The target was an RloB domain-containing protein from bacteria.

Target sequence: MSKKRNVPAHGRKAARSRRPRKRRFLVVAGGAVTEKQYFKQLESLYDVIIDYQQKNNSPKQLAELAVKLKREDKRDTSTDCYERIWVVVDVDDFHDHGEAARICNDNGIELIISNPCFEVWLLDYVKACPSSYTLTPDVESAAAEAKVVGGTRNKYINTELIDKEHLEAAIHNAARHNTTENRQGRNRLAPNHEQEYAPWTDMPKVIEALQQASDNSK

Starting minibinder sequence: SKLSEHDEYAVKKLKNKRPDLEKDPELAKAIDELIEAIENQKSPEEIIEKAEKAIEVLEQRGLPPGNKKYLKNLLEYVVRQAKKKMQ

Structure prediction before any mutation:
């Protein structure tokens, strides 16, 4: 027998429910393949919903898209609101991270930067990314050599290395290259001064949030 | 026109940092000569020579540590890519 909750008319959750609804998160990102695959794994690992919205846009434009999607989500009463919204970006060729950060902060959205690129975080699964790795092609080559990525154009994650067992190592390795000096540059986000925080990844903040969400679902 | 992906990357990044060098004409000249050599598809030997000259000049500068490290890594990347073309 399904236990029907007494929810007021138009409460949107009055429908019959036979299991707890999954917590919902939104990622707005420029990456079409590697990051998307990674977040799909996190969805499975933490038993949550992670919607993934991709556009080939600058950090500022992605932050603006995230604001639009947040407003649409609030008006959509058919689902629970997103618990967290992450704008996931590389540094790469962009210089508008400071403006993106202001937009995100003003709207309760979190900006997640990897410098120079997301593969810094993937490398952290197997080693701390060296301080000399400030260029995208060097990080990408290192990721391919370490076999954390493979397949066509090295865009596909190796799930034998990028998995639950290596996740704690990734967090510790990120902490080792996310130095106090690099954090000062990350906090400033001065345009055209992105080298002040390389290598860098904010991804441990995402993992911490998902771990806390999983713990609180008791 | 038909630069490799690596040469396009290097030129783009060097040009992005070029405005930071406006008050250092010797370093700016070394960087401009390197960019021109890459864009005109000069020999790998010439590209290496100009990149190594830029590194030599760079090492003598008091740039902010992050900026100096980044430019050095970028110039060394250019040298590595040019050396691959010689093999």
């Amino acid at each position: 027998m399904s236990k029907k909750r007494n929810v007021p008319a138009h409460g949107r959750k009055a429908a019959r429910s036979r299991r707890p609804r999954k917590r919902r998160f939104l990622v707005v990102a420029g990456g079409a393949v590697t990051e998307k695959q990674y977040f799909k794994q996190l969805e499975s690992l933490y038993d949550v919903i992670i919607d993934y919205q991709q556009k080939n846009n600058s950090p500022k434009q992605l932050a603006e898209l995230a604001v639009k999607l947040k407003r649409e989500d609030k008006r959509d009463t058919s689902t629970d609101c997103y618990e967290r919204i992450w704008v996931v970006v590389d540094v790469d060729d962009f210089h508008d991270h400071g403006e993106a950060a202001r937009i995100c902060n003003d709207n309760g959205i979190e900006l997640i930067i990897s410098n120079p690129c997301f593969e810094v975080w993937l490398l952290d699964y197997v080693k701390a990314c060296p301080s000399s790795y400030t260029l995208t092609p060097d990080v990408e080559s290192a990721a391919a050599e370490a076999k954390v990525v493979g397949g066509t154009r090295n865009k596909y994650i190796n799930t034998e290395l990028i998995d639950k067992e290596h996740l704690e190592a990734a967090i510790h390795n990120a902490a080792r290259h996310n130095t106090t000096e690099n954090r000062q540059g990350r906090n400033r986000l001065a345009p055209n001064h992105e080298q002040e925080y390389a290598p860098w990844t904010d991804m441990p903040k995402v993992i911490e949030a998902l771990q806390q969400a999983s713990d609180n679902s008791k | 026109s038909k630069l490799s992906e690596h040469d396009e990357y290097a030129v783009k990044k060097l040009k992005n940092k070029r405005p930071d060098l406006e008050k250092d004409p010797e370093l700016a000249k070394a960087i401009d000569e390197l960019i021109e050599a890459i864009e005109n598809q000069k020999s790998p030997e010439e590209i290496i020579e100009k990149a190594e000259k830029a590194i030599e000049v760079l090492e003598q500068r008091g740039l902010p540590p992050g900026n100096k490290k980044y430019l050095k890594n970028l110039l060394e990347y250019v040298v590595r890519q040019a050396k691959k073309k010689m093999q």

All structures and outcomes here came from computational prediction, and none was measured in a laboratory.

## Mutant 1: K13R + K69I

K13R + K69I was predicted to destabilize the complex relative to the starting design. In binder helix 1, K13 had formed a hydrogen bond to the target's D92 backbone and a salt bridge to D93; arginine formed salt bridges with both. In helix 4, isoleucine could not reproduce K69's hydrogen bonds to the target backbone at S131 and A198. Binder N16 also lost its bond to target H95. Either substitution could have been responsible.

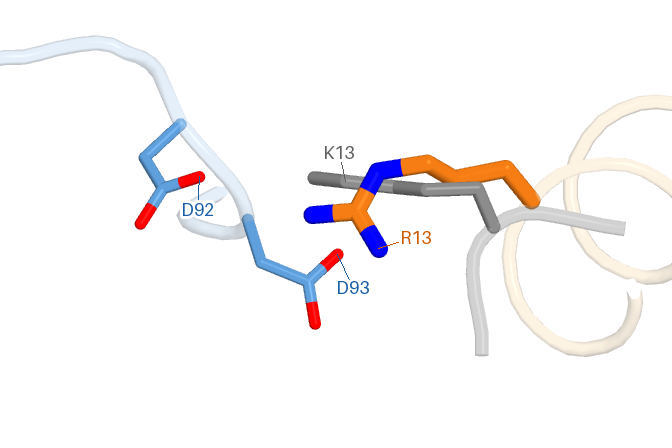
K13R beside target D92 and D93, with the old side chain gray, the new one orange and target residues blue. Here and below, any dashes link polar atoms that lie close in one sampled model; some don't hold up in repeat predictions, and the text doesn't count them.

## Mutant 2: N73K

N73K, in helix 4, was expected to hurt. Asparagine had hydrogen-bonded to target T134 and the S132 backbone. The longer lysine reached the S131 backbone instead, while binder K69 lost its bonds to S131 and A198, suggesting that the two lysines competed for one site.

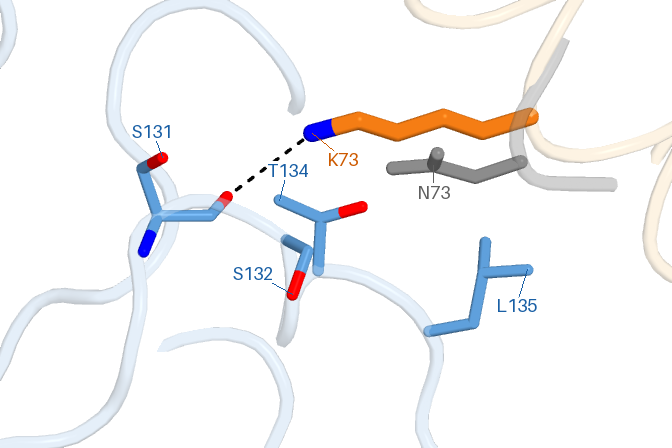
N73K with target S131, S132, T134 and L135.

## Mutant 3: D20A

By the score, D20A was inferior. This helix 1 aspartate had only grazed target N192, and alanine made no lasting contact. Binder Y9 and N16 lost their hydrogen bonds to the target's T136 backbone and H95, so the effect may have been indirect.

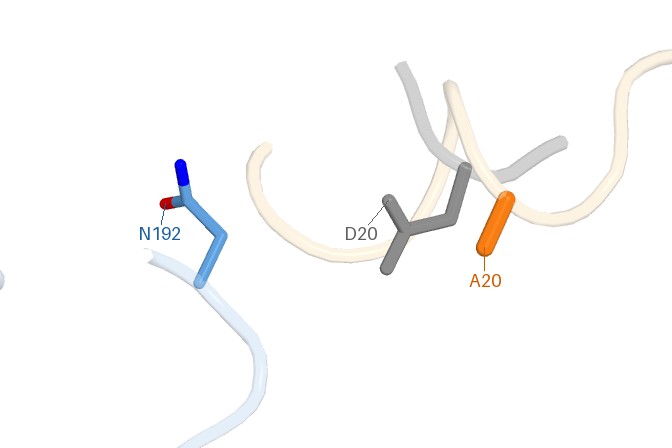
D20A near target N192.

## Mutant 4: N16D

N16D was expected to make little difference, and the starting design remained the running best. Asparagine's hydrogen bond to target H95 gave way to a faint contact, which suggested that this bond contributed little.

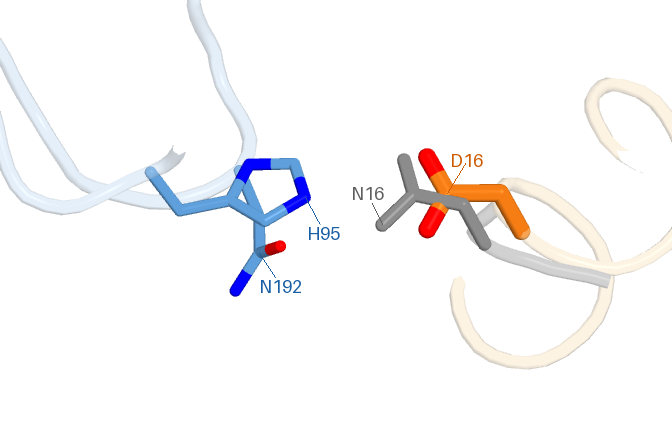
N16D with target H95 and N192.

## Mutant 5: K69H + R80I

K69H + R80I was predicted to destabilize the complex severely. Histidine kept the bond to the target's S131 backbone but not to A198. Farther along helix 4, isoleucine gave up R80's salt bridge to target D138 without replacing it. Both losses were plausible causes.

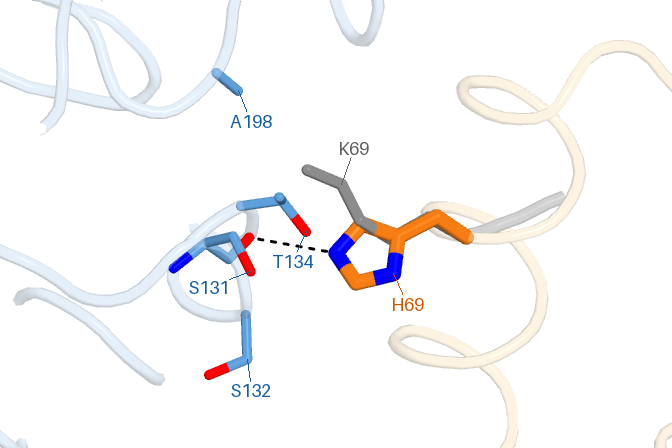
K69H with target S131, S132, T134 and A198.

## Mutant 6: G66K + Y70A + L74Y

The helix 4 combination G66K + Y70A + L74Y was inferior by the score. Glycine had only brushed target Q195, whereas lysine lay against E196 and bonded to its backbone. Tyrosine at 74 preserved leucine's contact with target L135, but alanine at 70 lost L135 and kept only Q195. Binder N73 gained a hydrogen bond to Q195, while Y9, K17 and K69 each lost one to the target. The new contacts perhaps could not compensate for these losses and the missing ring.

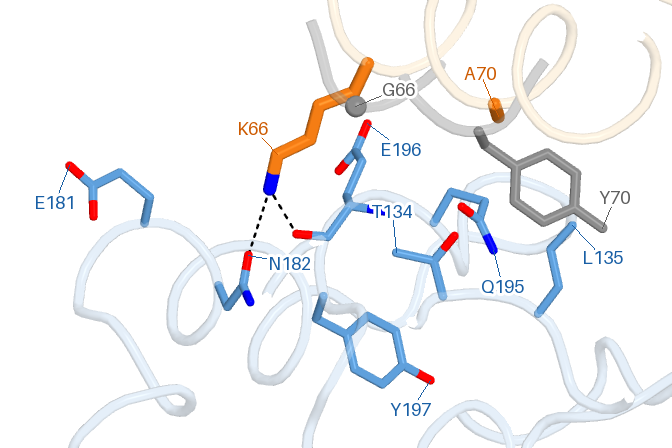
G66K and Y70A with nearby target residues, including L135, Q195 and E196.

## Mutant 7: K13Y + Y77W

K13Y + Y77W was expected to hurt badly. No reliable binding pose emerged, leaving no new contacts to interpret. Tyrosine removed the charge that K13 had paired with target D93, and tryptophan may have been too bulky where Y77, in helix 4, had rested on target L135 and P137.

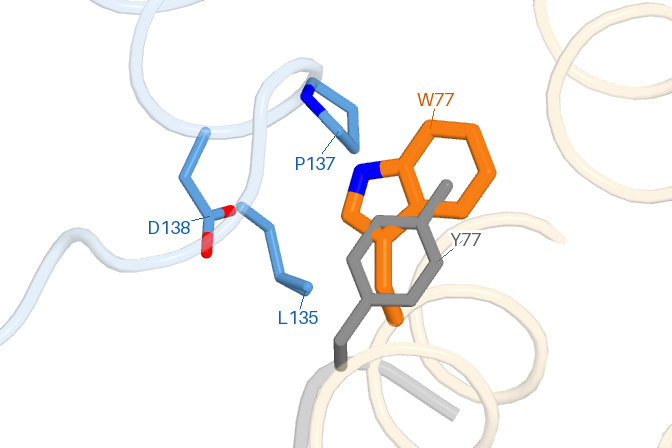
Y77W with target L135, P137 and D138.

## Mutant 8: K12D + N16L

The score placed K12D + N16L as far inferior. In helix 1, K12 had lain against target D93 and formed a salt bridge with it; aspartate lost the contact. Leucine at 16 replaced the hydrogen bond to target H95 with packing. Putting a negative charge near D93 was the likelier problem, although it was not tested alone.

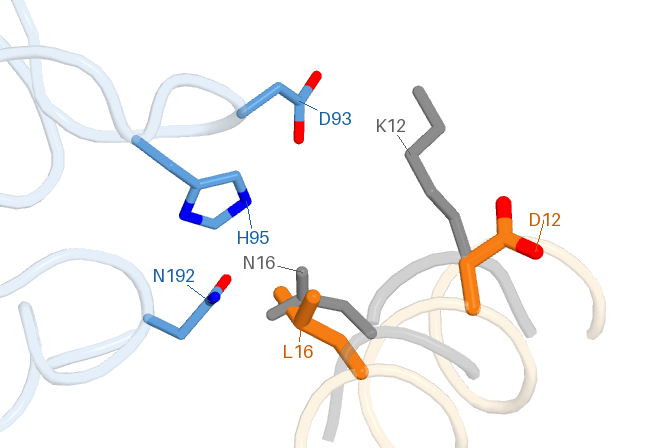
K12D and N16L with target D93, H95 and N192.

## Mutant 9: Y70F

Y70F was predicted to stabilize the complex and became the running best. Phenylalanine packed against target L135 and Q195 just as tyrosine had, although binder N16 and K69 lost hydrogen bonds to H95 and the S131 backbone. The contacts did not explain the gain. Possibly it helped to remove a hydroxyl that had no bonding partner on the target.

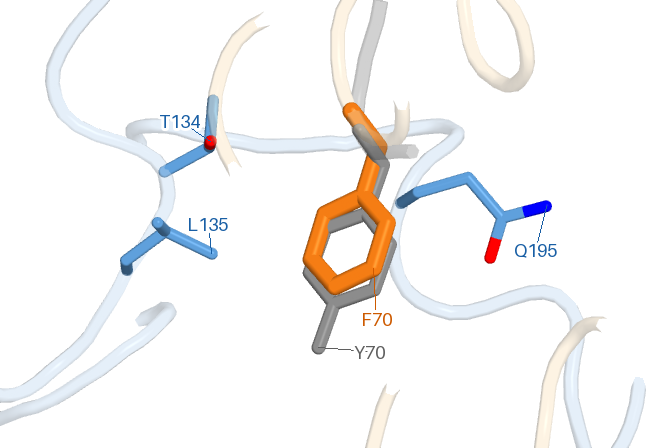
Y70F with target T134, L135 and Q195.

## Mutant 10: Y9V + K69R + F70L

Y9V + K69R + F70L was predicted to be strongly destabilizing, and its pose was too uncertain to read. In the running best, Y9 of helix 1 had covered target L135 and P137 and bonded to the T136 backbone, K69 had bonded to the A198 backbone, and F70 had covered L135 and Q195. Removing two rings from around L135 was a plausible, unproven cause.

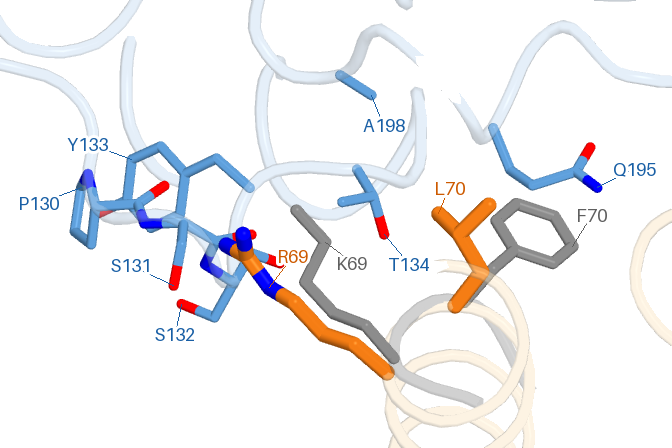
K69R and F70L, laid onto the earlier design's pose, near target S131, T134, Q195 and A198.

## Mutant 11: N67I + Y77F

N67I + Y77F was expected to help and was carried forward with Y70F. At position 67 in helix 4, a hydrogen bond to target Q195 became a packing contact. F77 retained tyrosine's contacts with target L135 and P137, and binder K69 regained its bond to the S131 backbone. Both substitutions made the binder's face less polar, which may have suited this surface, but their contributions could not be separated.

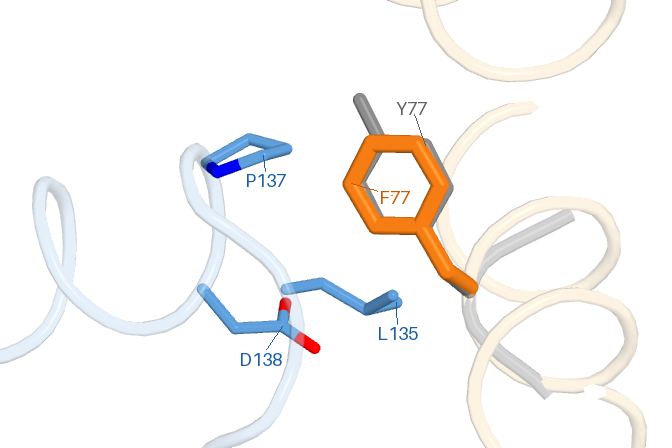
Y77F with target L135, P137 and D138.

## Mutant 12: N16L + I67L + K69R

Superior by the score, N16L + I67L + K69R became the running best. N16, by then hydrogen-bonded to target H95 and N192, gave way to a leucine that packed against both and against Q195. The contact at 67 shifted from target Q195 to E196. R69 kept the A198 backbone bond and lay against S131 instead of bonding to it. Binder K17 gained a salt bridge to E196, although binder D20 now sat near that like charge.

Broader packing may have contributed. N16L and K69R had each appeared in a much poorer mutant, a reminder that a combination's outcome need not apply to each member.

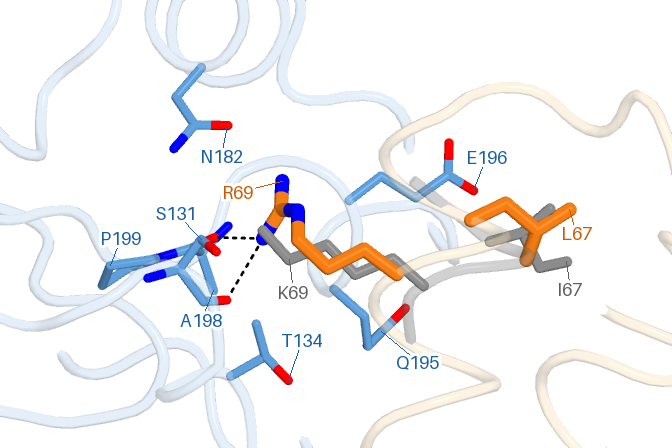
I67L and K69R with surrounding target residues, including S131, Q195, E196 and A198.

## Mutant 13: F70S

F70S was expected to hurt greatly. Serine touched target Q195 and E196 but abandoned L135. Binder Y9, L16 and R69 also lost packing contacts, despite new contacts from binder H6 to target P137 and from R69 to the E196 backbone. As alanine had hinted, position 70 seemed to need a large nonpolar group against L135.

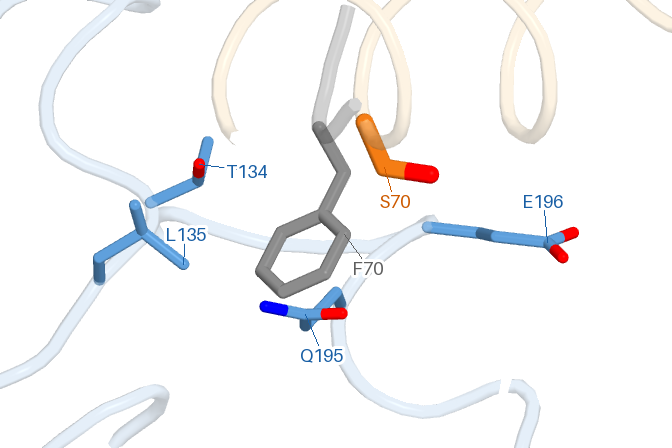
F70S with target T134, L135, Q195 and E196.

## Mutant 14: L67D

A large destabilization of the complex was predicted for L67D. Aspartate hydrogen-bonded to target Q195 but gave up leucine's packing against E196. Binder K17 lost its salt bridge to E196, and L16 lost contact with N192. Repulsion between the new carboxylate and E196 was a reasonable explanation.

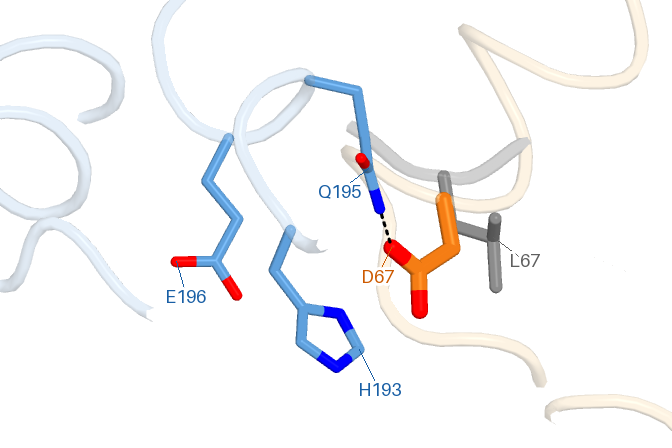
L67D with target H193, Q195 and E196.

## Mutant 15: K17Y + F77Y + V78I

K17Y + F77Y + V78I was inferior by the score and was not kept. In helix 1, tyrosine retained K17's hydrogen bond to target Q195 but lost the N192 backbone bond and the E196 salt bridge. Y77 still packed on target L135 and P137, and neither residue at 78 made lasting target contact. Binder D20 and F70 gained contacts with H193 and T134, while Y9 and L67 lost packing on T136 and E196. The missing positive charge and the restored hydroxyl were both possible causes.

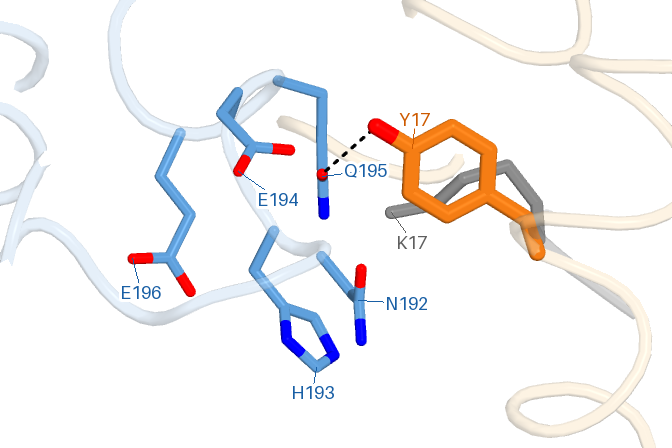
K17Y with target N192, H193, Q195 and E196.

## What the predictions favored

The best design overall was mutant 12, which differed from the start by N16L + N67L + K69R + Y70F + Y77F. It was far superior to the start by the score, and its interface was predicted with confidence.

Final sequence: SKLSEHDEYAVKKLKLKRPDLEKDPELAKAIDELIEAIENQKSPEEIIEKAEKAIEVLEQRGLPPGLKRFLKNLLEFVVRQAKKKMQ

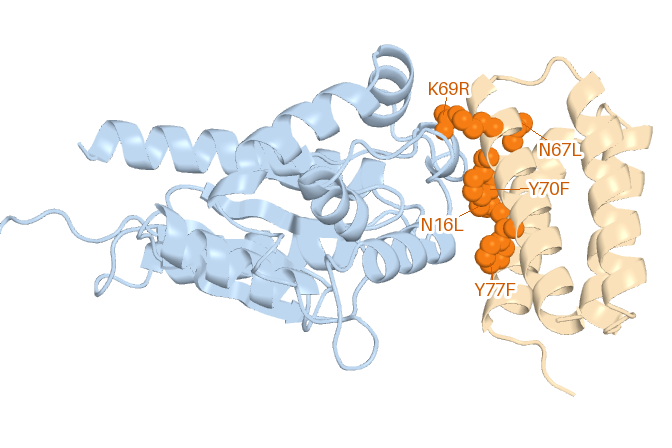
The final complex, with the target pale blue, the binder pale orange and side chains that differ from the start as orange spheres.

The predictions favored a largely nonpolar cluster of binder Y9, F70, L74 and F77 around target L135 and P137, with Y9 also bonding to the T136 backbone. Position 70 had the clearest preference, for phenylalanine. Leucines at binder positions 16 and 67 extended the packing to target H95, N192, Q195 and E196.

Around this core, the favored design paired positive residues with the target's acids: K12 and K13 with D93, K17 with E196, and R80 with D138. Binder R69 reached the target's A198 backbone, and the short, polar N73 bonded to T134.

The clearest things to avoid were serine at 70, aspartate at 67, lysine at 73 and alanine at 20. Removing the positive charges or the Y9 ring, or placing tryptophan at 77, also looked unfavorable, although those changes were tested only in combinations.